The target is a Ysc84 actin-binding domain-containing protein from the Telluria group.

Target sequence: MNNSTLLALRWAAAALLAGPVLAHAQDAPRSDTTSAAARQSAAAERHVVQAISVVRQLDMDERMRVLLAAAKGVFIVPKYTRAAIGVGAQGGAGLLLLRTADGGWSQPVFYDTAGLSLGLQVGAQGGMLAFVLNNQKAVDAFMKKTSIALNAKAGLTVVNWNRMVQGSAGAGDVVAWSDSRGVFGDAASIELTGVRYNQNLNNAYYHRTLSASDIIDGKTSNPQANLLVQALSASTAAH

Starting nanobody, numbered sequentially along the chain: DVQLQASGGGSVQAGGSLRLSCVASQNLSRFDYVGWYRQVPGSQRERVALILGSLKHYAGSVEGRFTISRDNAKNSIYLQMNNLKPEDSAVYYCRAGGSGSYWGQGTQVTVSS

Co-folded model of the target and the binder:
Amino acid sequence: MNNSTLLALRWAAAALLAGPVLAHAQDAPRSDTTSAAARQSAAAERHVVQAISVVRQLDMDERMRVLLAAAKGVFIVPKYTRAAIGVGAQGGAGLLLLRTADGGWSQPVFYDTAGLSLGLQVGAQGGMLAFVLNNQKAVDAFMKKTSIALNAKAGLTVVNWNRMVQGSAGAGDVVAWSDSRGVFGDAASIELTGVRYNQNLNNAYYHRTLSASDIIDGKTSNPQANLLVQALSASTAAH
Amino acid sequence: DVQLQASGGGSVQAGGSLRLSCVASQNLSRFDYVGWYRQVPGSQRERVALILGSLKHYAGSVEGRFTISRDNAKNSIYLQMNNLKPEDSAVYYCRAGGSGSYWGQGTQVTVSS
Repeated sequence: MNNSTLLALRWAAAALLAGPVLAHAQDAPRSDTTSAAARQSAAAERHVVQAISVVRQLDMDERMRVLLAAAKGVFIVPKYTRAAIGVGAQGGAGLLLLRTADGGWSQPVFYDTAGLSLGLQVGAQGGMLAFVLNNQKAVDAFMKKTSIALNAKAGLTVVNWNRMVQGSAGAGDVVAWSDSRGVFGDAASIELTGVRYNQNLNNAYYHRTLSASDIIDGKTSNPQANLLVQALSASTAAH
Repeated sequence: DVQLQASGGGSVQAGGSLRLSCVASQNLSRFDYVGWYRQVPGSQRERVALILGSLKHYAGSVEGRFTISRDNAKNSIYLQMNNLKPEDSAVYYCRAGGSGSYWGQGTQVTVSS
């Protein structure tokens, strides 16, 4: 504090001195960054709540519950639209959750989906998306890269859920699902690109700087995600 | 209505092998998935092995030791169990399903030290 004269001290002094004591002032932005972090945290919380709705939709199909019970992870895009994606705090988000060693589910890891592409032309309709990760190779596409590609170039087979349940395809490395048939239809080829790790959203949600691995390994938790994790655990229990 | 008949259980010493069989009363190819589950008294039933399309999945405790297979021509589901351990002792149930599921009545496996 000291800090009532801080404005002059910061500069002149610094210049002044260049001196140090508004430490407090040098160390953290005062208004815009705090407001931005609050907006990011609120957005992350909304994405988590919306992801619960996706899990509830996945839970309606016994075959999907069986697939999820065998999965290594899931990537959820709660709100996909073909229309232009908003920039900034209202941009699209995806949530990655992985199976833990004890058979539960990790905390969510947030990804930016503003540039998301599915590798096919989609109608103007939006929907919920989920990508079920069947093996470690699919998990590594998220955990060993900051820019995500689920496609043949990355050595991954992405299978349309609609074709899998019709017996027209196996499970591949990744199964792509939507709550609206109009998103994927009967497409024989699906990709996921244009997805990037969102450091700002993860930092805001967990209130510290973390990597995807830190979050997956359980070095942090946010109780706000408890219902999402519980919904996945219930959907995959003994099915 | 579908009936599943499980067999092949029995008593074996640790390190031994057993092969479980499950015969369906209807064409097995109509089901989206098949699996083997087990239950120890006082515990919840747990999944041991599953086939869904081309996906095979095993519980971590049995991976590398157990092999699930299906033979649609014989309407049969198999579980080959090798290097058995006392903790593998349970009643084993086969399952087949899609938009609904059916269970066999179980076959007892007992592994002695």

Nothing here is measured: the structures and the effects on binding are all computational predictions.

## Design 1: R95H + S99L

Which direction does the predicted affinity move with R95H + S99L in the binder? Downward.

Both changes lie in CDR3. One trades a long, positive arginine for a shorter, mostly neutral histidine, and the other puts a hydrophobic leucine in place of a small polar serine. Neither this design nor the starting nanobody can be placed reliably on the target, so contacts cannot explain the decline. The starting nanobody remains the incumbent, the best design so far and the basis for the next change.

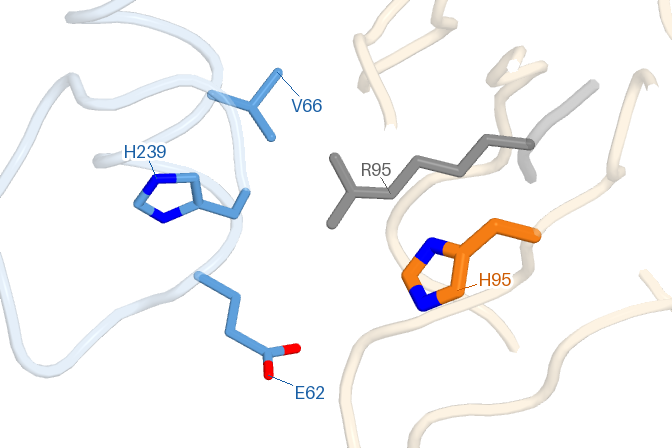
R95H is shown with target E62, V66 and H239, with the old side chain in gray, the new one in orange and the target's residues in blue. Dashes in these pictures mark polar contacts in a single prediction; the text goes by what most predictions agree on, which may be fewer bonds.

## Design 2: G97S

Would G97S help or hurt the interaction with the target? Hurt, according to the prediction.

Serine adds a small side chain to CDR3 and restricts the backbone more than glycine does. The loop may need that freedom, but with no dependable pose before or after, this is only a guess.

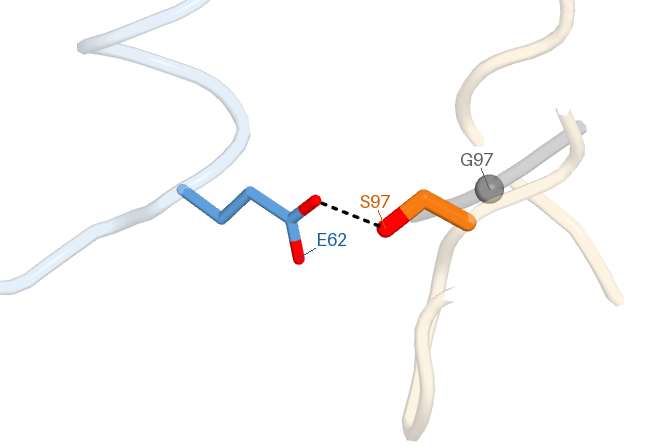
G97S is shown with target E62.

## Design 3: Y33A

Does Y33A leave the nanobody binding better or worse than the incumbent? Worse, as computed.

The change cuts a large aromatic side chain in CDR1 down to a methyl group. Alanine may offer too little surface for packing, although the binding geometry is uncertain for both versions.

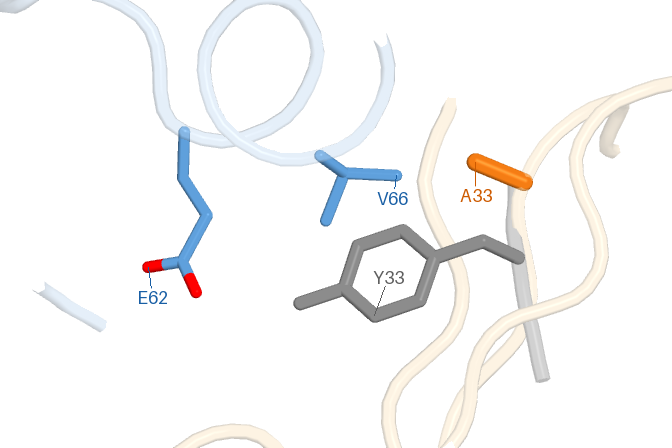
Y33A is shown with target E62 and V66.

## Design 4: Y33H

Is Y33H harmful or helpful? Harmful to predicted binding, apparently.

Histidine keeps an aromatic ring at this CDR1 position, but a smaller and more polar one. A ring alone is evidently not enough, and there is still no trustworthy pose to show why. The starting nanobody stays the incumbent.

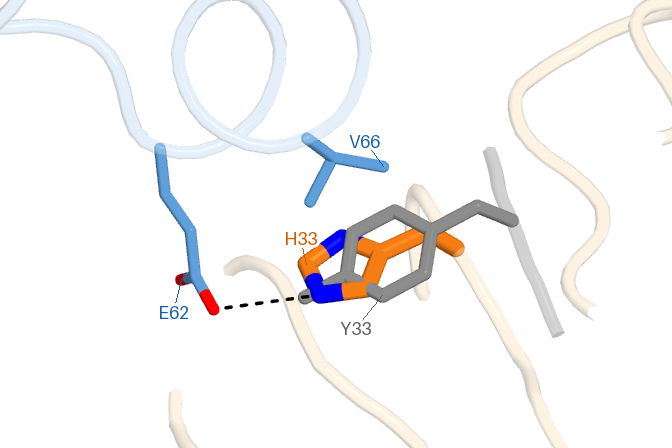
Y33H is shown with target E62 and V66.

## Design 5: Y33L + G53F

Does Y33L + G53F leave binding intact? Yes, and it is predicted to improve it.

The nanobody now takes up a well-defined position. In CDR1, L33 rests against V66 on a target helix. In CDR2, where glycine offers no side chain, the new F53 lays its ring against the target's helical W161, M164 and V165.

Both changes pair nonpolar side chains with nonpolar surface. Leucine may suit V66 better than tiny alanine or the polar rings of tyrosine and histidine, while phenylalanine may supply a missing anchor. Since they arrive together, neither can claim the gain alone. Both carry forward in the new incumbent.

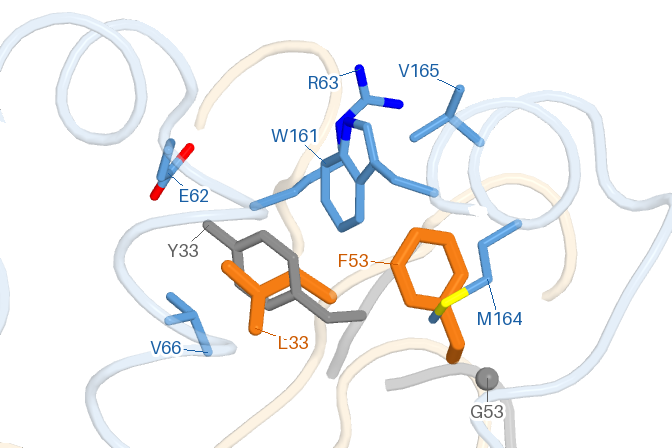
Y33L + G53F is shown with target E62, R63, V66, W161, M164 and V165.

## Design 6: D32K

Would D32K hurt how this binder sticks to the target? Yes, it is predicted to hurt badly.

In the incumbent, D32 of CDR1 lies against target R63 and forms a salt bridge with it. Lysine reverses the charge, and the design no longer has a reliable pose. The likely cause is that an attraction gives way to repulsion between two positive side chains.

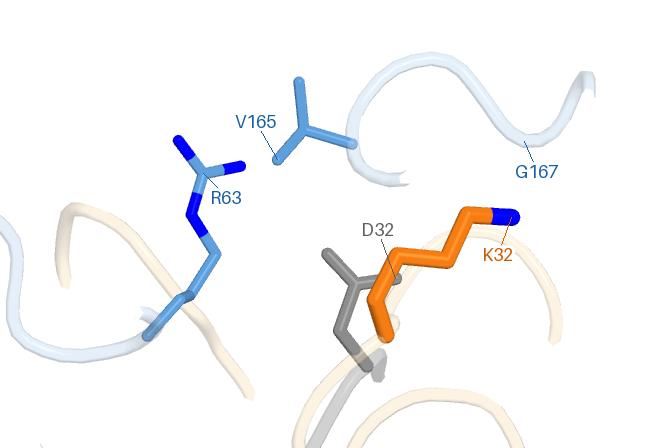
D32K is shown with target R63, V165 and G167.

## Design 7: L52I + F53Y

Which way does the computed affinity move with L52I + F53Y? Sharply downward.

These CDR2 neighbors cover two patches in the incumbent: L52 meets target R63, V66 and L67, and F53 meets target W161, M164 and V165. After the changes, the placement becomes uncertain.

Both swaps look mild, yet isoleucine branches closer to the backbone than leucine, and tyrosine adds a hydroxyl that is costly to bury without a partner. Either could spoil a close fit, and their effects cannot be separated here.

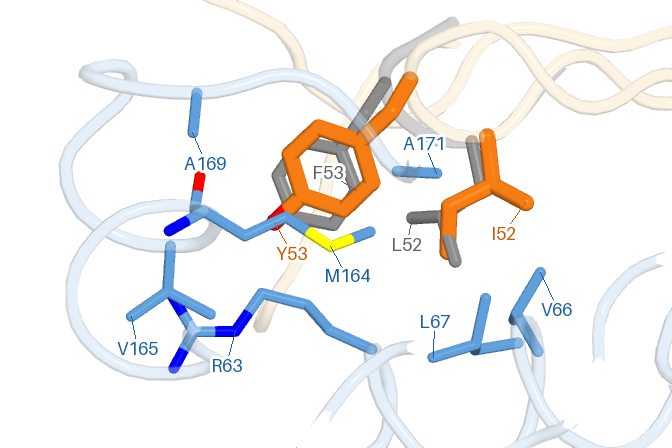
L52I + F53Y is shown with target R63, V66, L67, M164, V165, A169 and A171.

## Design 8: D32G

Would D32G help or hurt the interaction? Hurt, and by a wide predicted margin.

Glycine removes the CDR1 carboxylate that pairs with target R63, and the defined pose disappears. Unlike lysine, it brings no positive charge, so repulsion cannot account for both results. The simplest shared explanation is that the aspartate's salt bridge and packing matter in themselves.

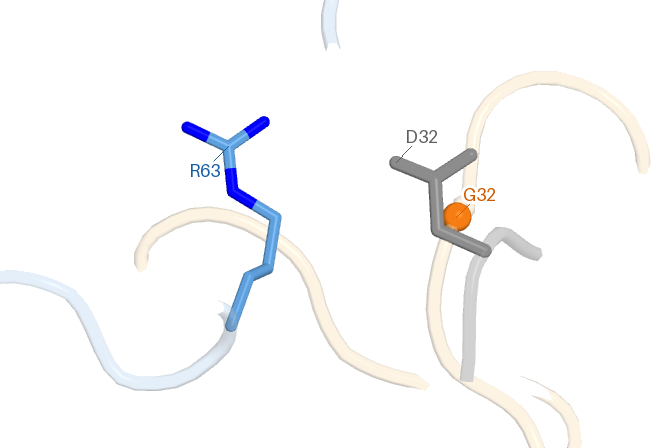
D32G is shown with target R63.

## Design 9: L52E

Does L52E leave the nanobody binding better or worse than the incumbent? Far worse, the prediction says.

L52 in CDR2 nestles against target R63, V66 and L67, whereas the glutamate version finds no convincing placement. A negative charge might seem a good match for R63, but V66 and L67 are hydrophobic, and stripping water from a carboxylate beside them is probably too costly.

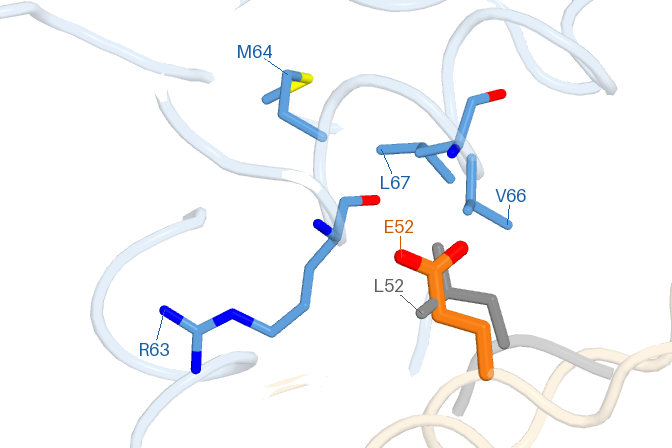
L52E is shown with target R63, M64, V66 and L67.

## Design 10: L55E + G98P

Is L55E + G98P harmful or helpful? Harmful, going by the modelled binding.

In the incumbent, L55 of CDR2 leans on A171 in a target loop, while G98 of CDR3 only grazes target E62 and R63. The changed design cannot be positioned with confidence. Glutamate may disrupt a nonpolar contact, or proline may force an unsuitable bend on CDR3. Neither change is kept, and Design 5 remains the incumbent.

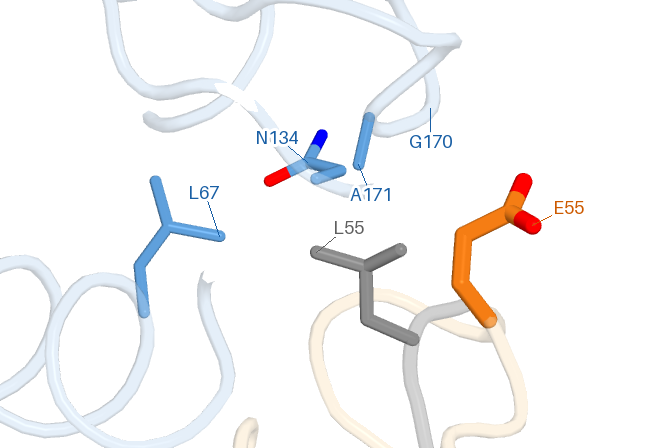
L55E is shown with target L67, N134, G170 and A171.

## Design 11: L50N

Does L50N leave binding intact? Yes, and predicted binding improves greatly.

L50 in CDR2 sits against target V66. The polar asparagine that replaces it only brushes V66 and the target's last residue, H239. Such light contacts do not explain so large a gain. An amide may suit this spot because it can hydrogen bond with water or nearby groups, but that is an inference. N50 joins L33 and F53 in the new incumbent.

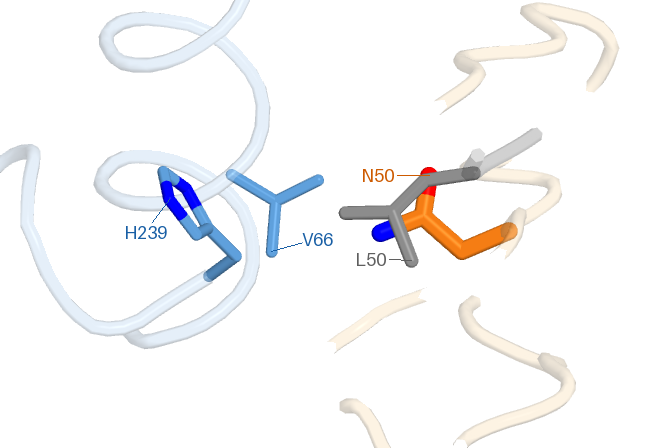
L50N is shown with target V66 and H239.

## Design 12: H57I

Would H57I hurt how the binder sticks? No, it is expected to have no real effect.

Histidine and isoleucine at this CDR2 position both rest on the target's helical A70, whose methyl group seems to accept either partner. Elsewhere, the binder's framework R47 shifts from target H239 to A238, and its N50 settles against target V66. These adjustments bring no clear advantage, so the incumbent keeps H57.

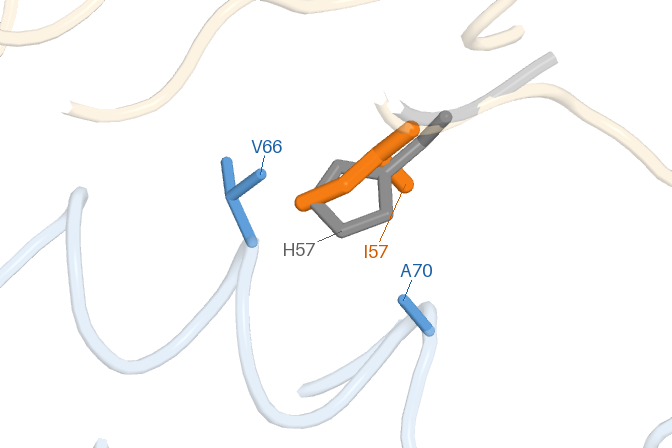
H57I is shown with target V66 and A70.

## Design 13: S99G + S101G

Which direction does the predicted affinity take with S99G + S101G? Steeply downward.

Neither CDR3 serine makes a lasting contact with the target in the incumbent. Afterward, G99 forms a backbone hydrogen bond to target E62, while G101 still has no steady partner. However, binder G98 loses its own backbone hydrogen bond to E62, and binder F53 loses a contact with target R63.

Two extra glycines may make the loop too flexible, raising the cost of holding its bound shape. Residues can evidently matter without steadily touching the target, and both serines stay.

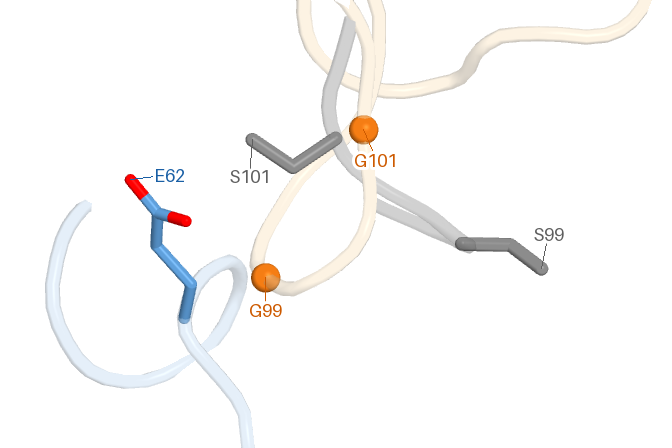
S99G + S101G is shown with target E62, with the old binder laid onto the new pose.

## Design 14: G98N

Would G98N help or hurt the interaction with the target? Help, as modelled.

G98 in CDR3 uses its backbone to hydrogen bond with target E62. N98 instead lies against target R63 and forms a backbone-to-backbone hydrogen bond with it. Its neighbor S99 now meets target D61 and makes a similar backbone bond with E62, although binder F53 gives up its contact with R63.

Asparagine seems to settle the loop into a shape that pairs with the target's main chain. N98 carries forward, and this design becomes the incumbent.

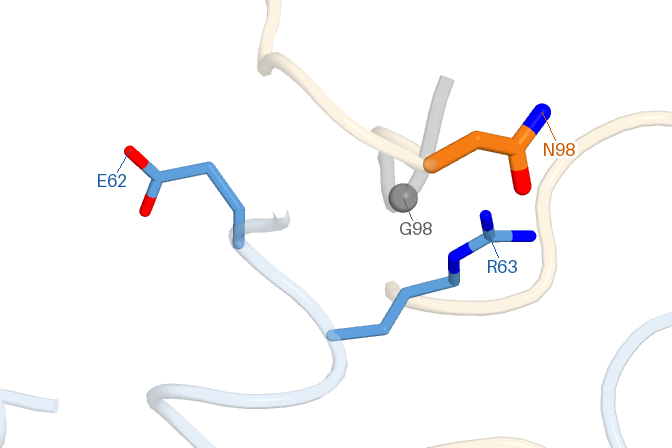
G98N is shown with target E62 and R63.

## Design 15: S54G + G97S

Does S54G + G97S leave binding better or worse than the incumbent's? Much worse, by prediction.

Neither S54 in CDR2 nor G97 in CDR3 touches the target consistently, yet changing them leaves the pose unresolved. Direct contacts offer no explanation. Adding flexibility beside binder F53 or removing it beside binder N98 could disturb those residues. G97S is also unfavorable alone in Design 2, which makes it a suspect without clearing S54G.

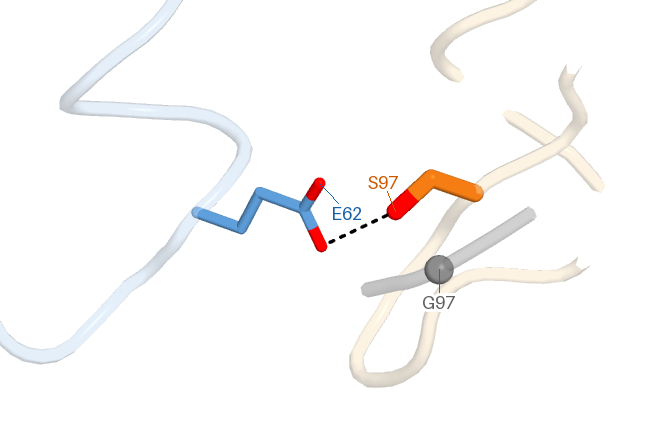
G97S is shown with target E62.

## Design 16: H57I + S99G

Is H57I + S99G harmful or helpful? Harmful to computed binding, it appears.

I57 in CDR2 maintains the contact with target A70. In CDR3, however, S99's packing on target D61 and backbone bond with E62 give way to G99's glancing contact with D61, E62 and R63. Binder N98 loses its backbone bond with R63, and target H239 loses both its contact with binder R47 and a hydrogen bond between its backbone and binder N50.

In exchange, binder L33 reaches R63, and R47 forms a salt bridge with E62 while coming close to the target's positive R65. Because H57I alone is about neutral in an earlier incumbent, S99G is the likelier cause, perhaps by loosening CDR3. Neither change is kept.

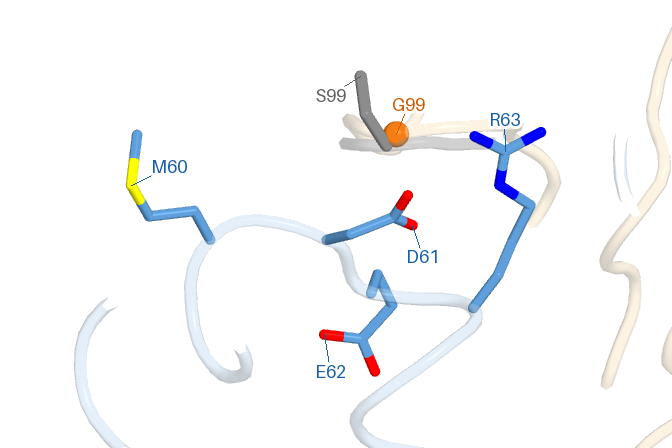
S99G is shown with target M60, D61, E62 and R63.

## The overall best

Design 14 is the best, carrying Y33L + L50N + G53F + G98N. It is predicted to bind far better than the starting nanobody, and its interface is modelled with confidence.

Final sequence: DVQLQASGGGSVQAGGSLRLSCVASQNLSRFDLVGWYRQVPGSQRERVANILFSLKHYAGSVEGRFTISRDNAKNSIYLQMNNLKPEDSAVYYCRAGNSGSYWGQGTQVTVSS

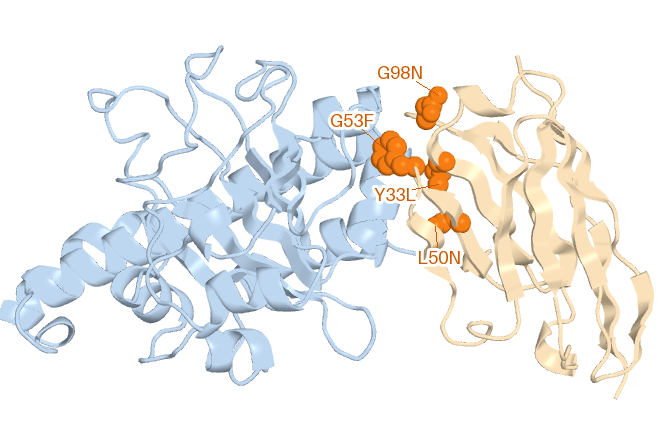
The whole final complex is shown with the target in pale blue, the binder in pale orange and the side chains that differ from the start as orange spheres.

## What this target wants

The predictions favor nonpolar side chains against the target's helical surface. Binder L33 covers target E62 and V66, L52 covers R63, V66 and L67, and the aromatic F53 covers W161, M164 and V165. Binder L55 adds a contact with target A171, and position 57 accepts histidine or isoleucine against target A70. Hydrophobicity is not favored everywhere, though: position 50 does much better with asparagine than leucine. In the final model it hydrogen bonds to the backbone of target H239, a residue that binder R47 also touches.

The predictions also favor complementary charges, with binder D32 paired to target R63 and binder R95 to target E62. In CDR3, the small polar N98 and S99 support backbone pairing with those same two target residues.

They argue against removing or reversing the charge at binder position 32, putting an acid at 52, or replacing G97 with serine. Changes tested only in pairs warrant caution too, especially those that reshape L52 and F53 or put glycine in place of S99.